# Minibinder variants against peptide-methionine (R)-S-oxide reductase

Target, from Rosistilla (possibly one domain of the protein): MIVSKKRWRWAIGTATAAIGLWTVSLANLNTRADDGAGKSRNAAQADAADWGPNAPEYTPKTPRELRKTLTRMQYSVTQQADTERAFTGPYWDSKQDGIYTCVVCGLPLFDSSTKFKSGTGWPSYWKPIREGNVGTKTDWKMLYPRTEVHCKRCKAHLGHVFNDGPQPTGLRYCMNGASLNFRERSTLEDSNETAKPGE

Starting minibinder: MDERLYDPAVFVFWFDHPDEIDAWMKENLGVDPDELPEAEEITSSEELRARMLDIRRQVLAAHREGIEAEYRRLLAAQ

The predicted pose of the binder on its target:
Amino acid sequence: MIVSKKRWRWAIGTATAAIGLWTVSLANLNTRADDGAGKSRNAAQADAADWGPNAPEYTPKTPRELRKTLTRMQYSVTQQADTERAFTGPYWDSKQDGIYTCVVCGLPLFDSSTKFKSGTGWPSYWKPIREGNVGTKTDWKMLYPRTEVHCKRCKAHLGHVFNDGPQPTGLRYCMNGASLNFRERSTLEDSNETAKPGE
Amino acid sequence: MDERLYDPAVFVFWFDHPDEIDAWMKENLGVDPDELPEAEEITSSEELRARMLDIRRQVLAAHREGIEAEYRRLLAAQ
């Protein structure tokens, strides 16, 4: 019998997978927690979350539903914390005016006004549209402590944030284009919706 | 060297050569990438943090030429 063999895992993949198992169970636990018949605890959580005026209503989806609605790359990035190859994904060179949203749940994440050309081959932003719409955690992708960024609502992996960005924040939110959808601002104004920077 | 482009260059090189780097770690360090600890475990242990950073340093040193080539490519694309 082989003894003393230590098991080591890539921190990013396994940590996200564990969180993903939680989100998979959300259809039975946290998703049902938003059951309208549920008590004030679910309402209190909803009241604490202010996603802004343009956040669409969202019901968490199962992994099976996500695999049917997401492309392979979108699923790999958002659900498995993979990274698209530089210069191959959408948006890295886009100059369109509008709002970048979570590809999974549609939550507004970045305004195009904070987008800048970083030269890295990934779309980059110097702040989120609202601070409360993104979450962060430490990961060890490529054996280095990095700050992972995810959608605060659905926990979809988005990318990483670095301290080498431009003024005024000094931050570079380096996002996978496959984690994002885009809504043109003109379309939002036509619908009488307004997506503004969170500040 | 521009630090803003160096980290992306390391990322691009590692992403493009994952099997080569994994094999190098197994062959030269006895490290199986599939057996690395979880992020929470590494973050909470000074010993594991130091070990991960040490492994990384050795990987980067062994692949310096390829990483520098990626850095020059990113710099030219600025």
């Amino acid at each position: 019998m082989i003894v003393s063999k230590k098991r080591w895992r890539w921190a990013i993949g396994t940590a996200t997978a564990a969180i993903g198992l939680w989100t998979v169970s959300l259809a039975n636990l946290n998703t049902r927690a938003d059951d309208g018949a549920g008590k004030s605890r679910n309402a209190a959580q909803a009241d604490a979350a202010d996603w802004g005026p343009n956040a669409p209503e969202y019901t968490p989806k199962t992994p099976r539903e996500l695999r049917k609605t997401l492309t392979r790359m979108q699923y790999s990035v958002t659900q498995q914390a993979d990274t698209e190859r530089a210069f191959t994904g959408p948006y890295w060179d886009s100059k369109q005016d509008g709002i970048y949203t979570c590809v999974v749940c549609g939550l507004p994440l970045f305004d195009s006004s904070t987008k800048f050309k970083s030269g890295t081959g990934w779309p980059s932003y110097w702040k989120p549209i609202r601070e409360g719409n993104v979450g962060t955690k430490t990961d060890w992708k490529m054996l280095y402590p990095r700050t992972e960024v995810h959608c605060k609502r659905c926990k979809a992996h988005l990318g990483h944030v670095f301290n080498d960005g431009p003024q005024p924040t000094g931050l570079r939110y380096c996002m996978n284009g496959a984690s994002l959808n885009f809504r043109e601002r003109s379309t939002l104004e036509d619908s009488n919706e307004t997506a503004k920077p969170g500040e | 060297m521009d630090e803003r482009l160096y980290d992306p260059a390391v990322f691009v090189f590692w992403f493009d050569h994952p099997d080569e780097i994994d094999a190098w770690m197994k062959e030269n360090l006895g490290v199986d990438p599939d057996e690395l600890p979880e992020a929470e475990e590494i973050t909470s242990s000074e010993e594991l943090r130091a070990r991960m950073l040490d492994i990384r340093r050795q990987v980067l040193a062994a692949h310096r030429e390829g990483i520098e080539a990626e850095y020059r490519r990113l710099l030219a694309a600025q």

All structures and binding outcomes here are model predictions, and experiments might show something different.

## 1. Phe11 to Tyr and Pro18 to Leu

Both replacements lay in the binder's first helix. Phe11 packed against the target's Thr83, Trp122 and Met142, while Pro18 had no steady contact.

The variant ranked higher and became the baseline. In a shifted pose, Tyr11 kept that packing, reached target Trp8 and hydrogen-bonded to Thr83. Leu18 only grazed target Arg7 and Trp8. The added hydroxyl may have helped, as may removing a proline from a helix, but the two effects were not separated.

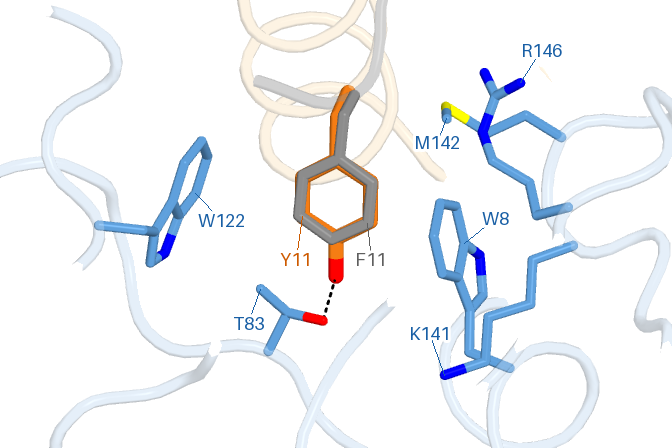
Phe11 to Tyr near target Trp8, Thr83, Trp122 and Met142, with the old side chain gray, the new one orange and target residues blue. Only one of the repeated predictions is pictured each time, with dashes for its possible hydrogen bonds; a bond that most other predictions lack is treated as absent in the text.

## 2. Val10 to Trp

Val10, in the binder's first helix, made only faint contact with target Met142.

The replacement was predicted to be damaging and was dropped. Trp10 packed on Met142, but the pose moved and binder Arg56 lost its hydrogen bond to that residue's backbone. The large ring may have displaced a more useful interaction.

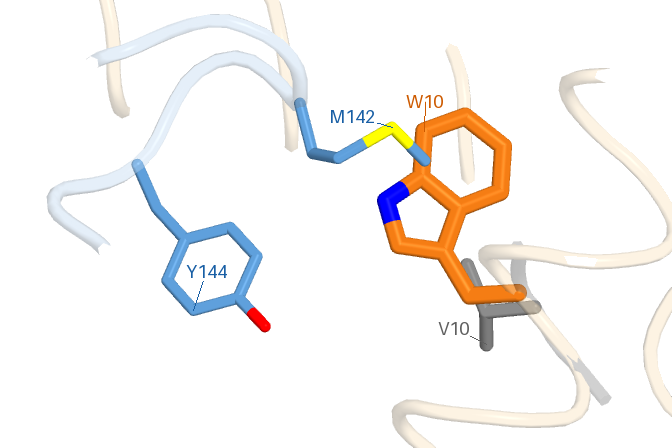
Val10 to Trp beside target Met142 and Tyr144.

## 3. Ile42 to Leu and Leu74 to Arg

The binder's Ile42, in the second helix, rested on target Trp140, and Leu74, in the third, on target Phe87.

This variant was a far poorer predicted binder and was discarded. Both contacts survived, and Arg74 added a hydrogen bond to the backbone of target Thr120. However, the pose shifted and binder Thr43 lost its hydrogen bond to Trp140. That loss, or a charge placed at a hydrophobic contact, could have been responsible.

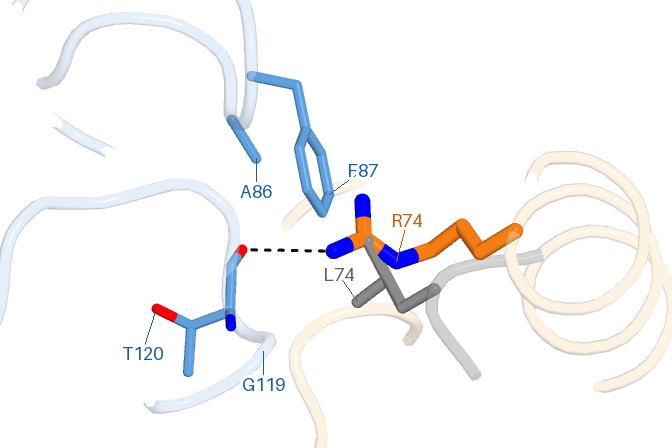
Leu74 to Arg near target Ala86, Phe87, Gly119 and Thr120.

## 4. Val10 to Met and Tyr11 to Leu

In the binder's first helix, Val10 brushed target Met142. Tyr11 packed on target Trp8, Thr83, Trp122 and Met142 and hydrogen-bonded to Thr83.

The pair was predicted to bind much more weakly, so the baseline stood. In the altered pose, both new side chains packed only on Met142. Losing tyrosine's broad ring and hydroxyl was the likeliest cause, although extra bulk at position 10 may have contributed.

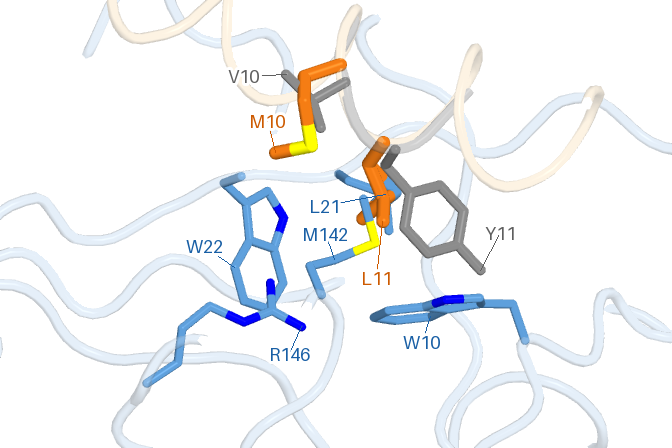
Tyr11 to Leu and Val10 to Met near target Met142 and Arg146, with the old binder overlaid on the new pose.

## 5. Leu18 to Gln and Ile55 to Met

Leu18, in the binder's first helix, skimmed target Arg7 and Trp8. Ile55, in the third, packed on target Leu143.

The variant ranked about level with the baseline and was not adopted. The pose shifted, Gln18 made no steady contact, and Met55 still covered Leu143. Leucine's light contact appeared dispensable, and methionine seemed an adequate hydrophobic substitute.

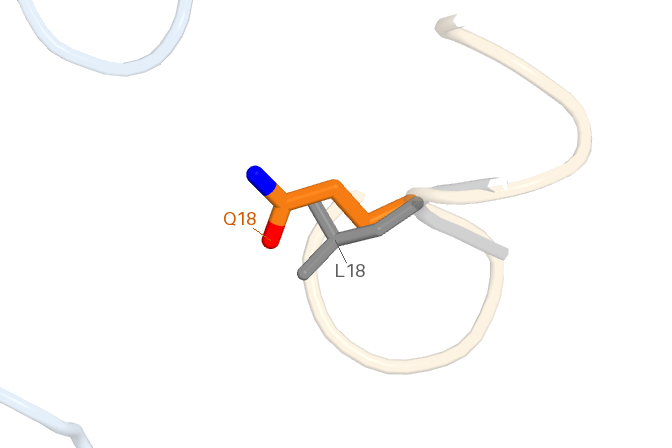
Leu18 to Gln, with the old binder overlaid on the new pose and no target residue near enough to draw.

## 6. Pro8 to Gly and Thr43 to Glu

The binder's Pro8, in the first helix, packed on target Thr120 and Trp122. Thr43, in the second, hydrogen-bonded to target Trp140.

Predicted to bind more tightly, this variant became the baseline. Gly8 hardly reached Trp122, while Glu43 kept the hydrogen bond and packed on both Trp140 and target Thr138. As the pose shifted, binder Arg4 gained contact with Thr120, and binder Leu5 with target Phe87. Glutamate's longer reach or the room left by glycine could explain the gain.

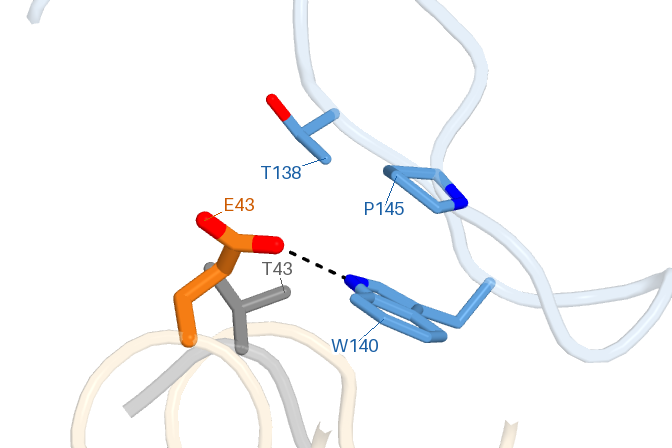
Thr43 to Glu among target Thr138, Trp140 and Pro145.

## 7. Val10 to Thr and Ala77 to Val

Val10, in the binder's first helix, lay at the edge of target Met142. Ala77, at the end of the third, packed on target Phe87.

The replacements were predicted to be tolerated, with no clear gain, and were not kept. Both contacts stayed much the same. Threonine is close to valine in size, which probably suited position 10.

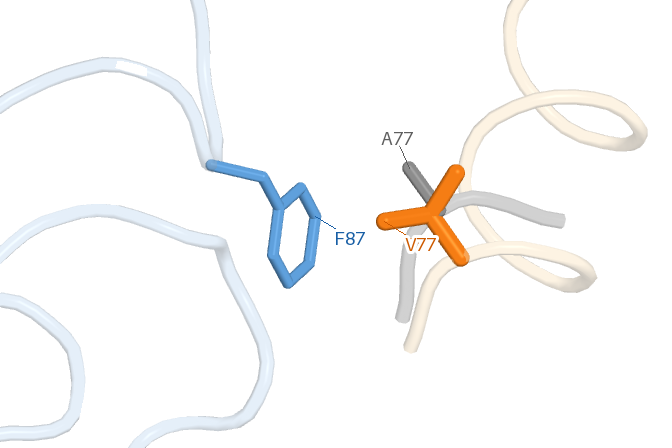
Ala77 to Val beside target Phe87.

## 8. Arg4 to Glu

Arg4, early in the binder's first helix, packed on target Thr120, Asp164 and Arg172. It hydrogen-bonded to the Asp164 backbone, though its charge lay near the similarly charged Arg172.

The variant was expected to be a weaker binder and was set aside. In a changed pose, Glu4 touched only Asp164 and lacked the hydrogen bond, while binder Leu5 lost target Phe87 and Thr120. An acid probably made a poor neighbor for aspartate.

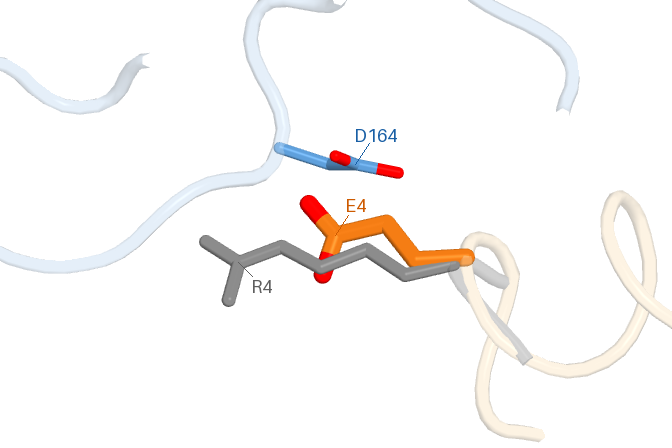
Arg4 to Glu near target Asp164, with the old binder overlaid on the new pose.

## 9. Arg4 to Gln

The same binder arginine, which touched target Thr120, Asp164 and Arg172, was replaced with a neutral amide.

This variant ranked lower too, and Arg4 stayed. The pose shifted, and Gln4 retained the backbone hydrogen bond and packing on Asp164 and Arg172, but not Thr120. Together, the two variants suggested that arginine's length and positive charge near Asp164 outweighed any repulsion from Arg172.

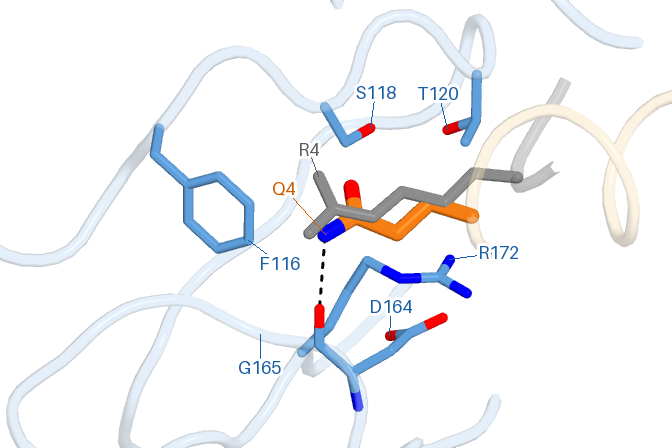
Arg4 to Gln near target Thr120, Asp164 and Arg172.

## 10. Asp34 to Trp and Glu38 to Lys

Both positions lay in the loop after the binder's first helix. Asp34 lightly touched target Lys6 and Arg7, and Glu38 had no steady partner.

Predicted binding was essentially unchanged, as was the baseline. Trp34 packed on target Lys6, Trp8 and Arg9, while Lys38 found no partner. Added packing near the target's N-terminus apparently counted for little.

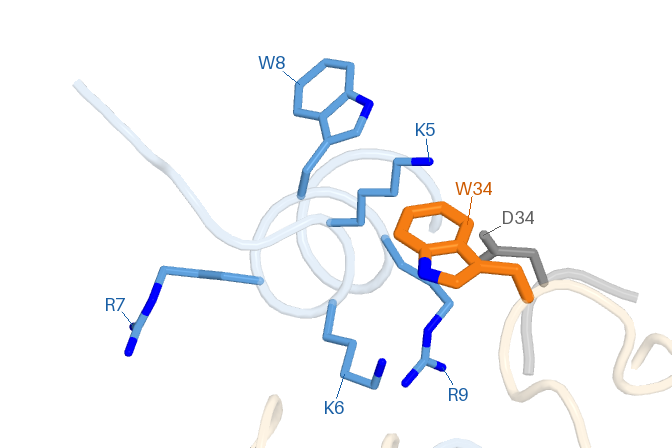
Asp34 to Trp beside target Lys6, Arg7, Trp8 and Arg9.

## 11. Phe15 to Ile and Leu18 to Phe

In the binder's first helix, Phe15 grazed target Trp8 and Asp82, and Leu18 packed on target Arg7.

The variant ranked about the same and was not carried forward. Ile15 packed on Trp8, and Phe18 on target Ser4, Arg7 and Trp8, while binder Asp22 lost a salt bridge to target Arg9. Again, covering more of this segment brought no net benefit.

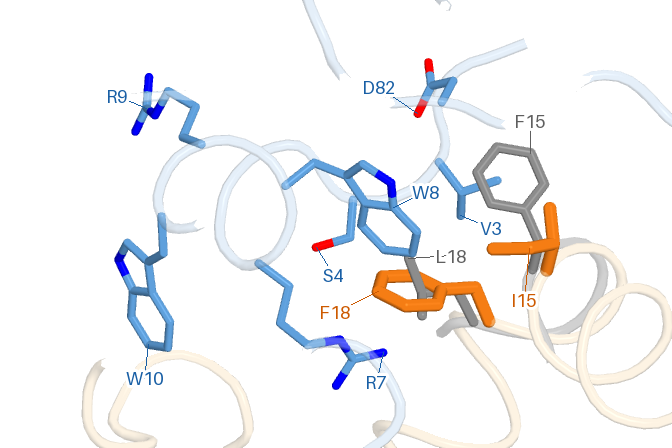
Leu18 to Phe and Phe15 to Ile near target Ser4, Arg7, Trp8 and Asp82.

## 12. Ala39 to Leu and Arg56 to Gln

Ala39, in the binder's second helix, sat just within reach of target Thr138, Asp139 and Trp140. Arg56, in the third, hydrogen-bonded to the backbone of target Met142 and packed on Leu143 and Tyr144.

The pair was predicted to be severely damaging and was dropped. The model could not place the binder reliably, so its new contacts were unknown. Glutamine may have been too short to stand in for arginine, or leucine may have crowded Trp140.

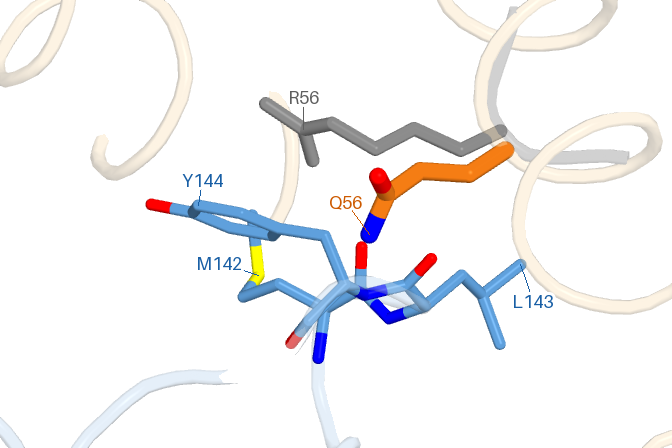
Arg56 to Gln near target Met142, Leu143 and Tyr144, with the variant overlaid on the earlier design's pose.

## 13. Glu43 to Pro

Glu43, in the binder's second helix, packed on target Thr138 and Trp140 and hydrogen-bonded to the latter.

The result was a poorer predicted binder, so glutamate remained. The pose moved, and Pro43 kept only the packing on Trp140. Unlike threonine and glutamate, proline has no polar side-chain group, and it can distort a helix; either could explain the decline.

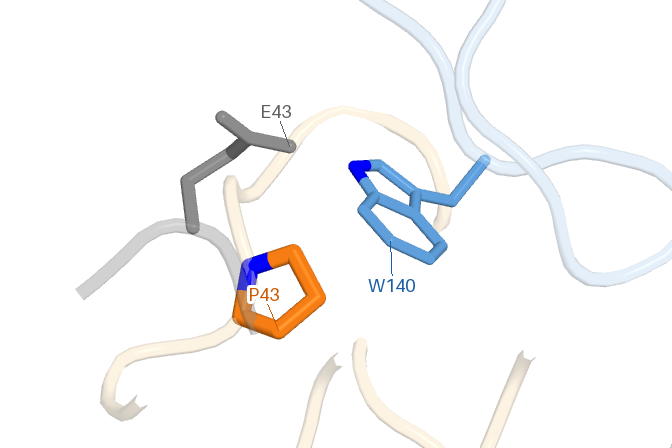
Glu43 to Pro beside target Trp140, with the old binder overlaid on the new pose.

## 14. Ala77 to Leu

Ala77, at the end of the binder's third helix, offered target Phe87 only a methyl group.

The replacement was predicted to be advantageous and entered the baseline. Leu77 packed on the same ring, perhaps covering it better than alanine or the shorter valine could. The pose shifted and a few contacts disappeared, including binder Asp22's salt bridge to target Arg9, which suggested that they were not essential.

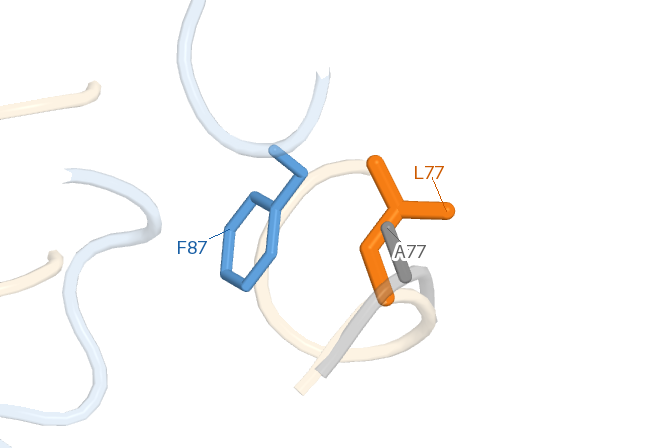
Ala77 to Leu beside target Phe87.

## 15. Leu5 to Tyr and Gln78 to Leu

Leu5, in the binder's first helix, packed on target Phe87 and Thr120. Gln78, its last residue, hydrogen-bonded to the backbone of target Gly119.

The variant was expected to be a much weaker binder and was discarded. The two positions roughly traded roles: Tyr5 hydrogen-bonded to the Gly119 backbone and packed on Gly119 and Thr120, while Leu78 packed on Phe87. With similar interactions still present, the contacts did not explain so large a drop.

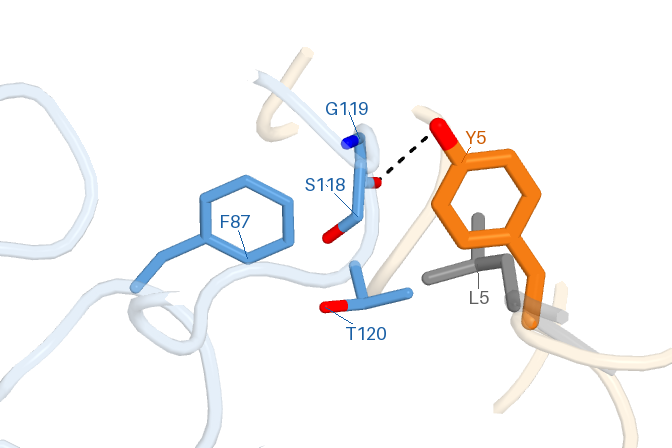
Leu5 to Tyr near target Phe87, Ser118, Gly119 and Thr120.

## 16. Pro37 to Glu

Pro37, in the loop before the binder's second helix, made a glancing contact with target Met1.

The replacement was predicted to be tolerated but no better, and was not kept. Glu37 had no steady target contact, consistent with a peripheral position.

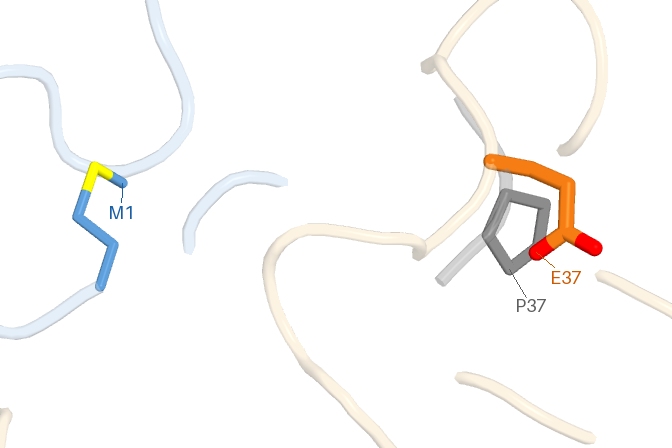
Pro37 to Glu near target Met1.

## The final design and what the target wants

The best design overall was variant 14: MDERLYDGAVYVFWFDHLDEIDAWMKENLGVDPDELPEAEEIESSEELRARMLDIRRQVLAAHREGIEAEYRRLLALQ

It carried Pro8 to Gly, Phe11 to Tyr, Pro18 to Leu, Thr43 to Glu and Ala77 to Leu. It ranked far higher than the start, with a confidently predicted interface.

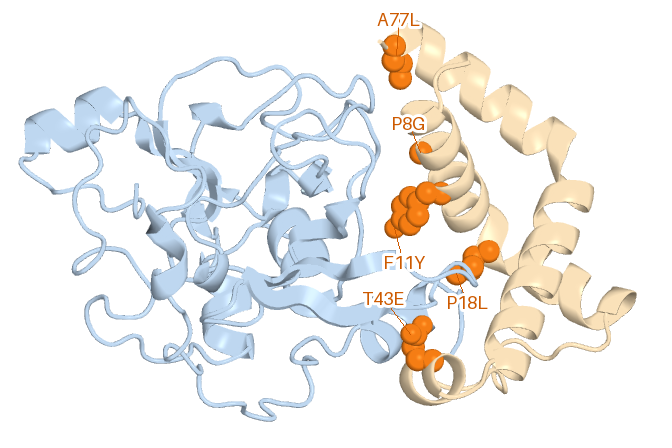
The final complex, with the target pale blue, the binder pale orange and side chains that differ from the start as orange spheres.

The predictions favored covering the target's Trp140 to Tyr144 stretch with the binder's hydrophobic Trp14, Ile42, Met52, Leu53 and Ile55, together with the long side chains of Arg49 and Arg56. At target Phe87, they favored leucines at binder positions 5, 74 and 77, although only position 77 was tested alone.

The preferred polar residues combined packing with a hydrogen bond: binder Tyr11 to target Thr83, Glu43 to Trp140, Arg56 to the Met142 backbone, and Arg4 to Asp164, with which it also formed a salt bridge. Binder Gln78 bonded to the target's Gly119 backbone, and Asp16 paired with target Arg85.

The predictions argued against a bulky residue at binder position 10, an acid or amide at 4, and proline at 43. Paired replacements that removed Tyr11, Arg56, Leu74, or Leu5 with Gln78 fared worst, though the blame could not be divided. Extra packing on the target's N-terminal segment offered little predicted benefit.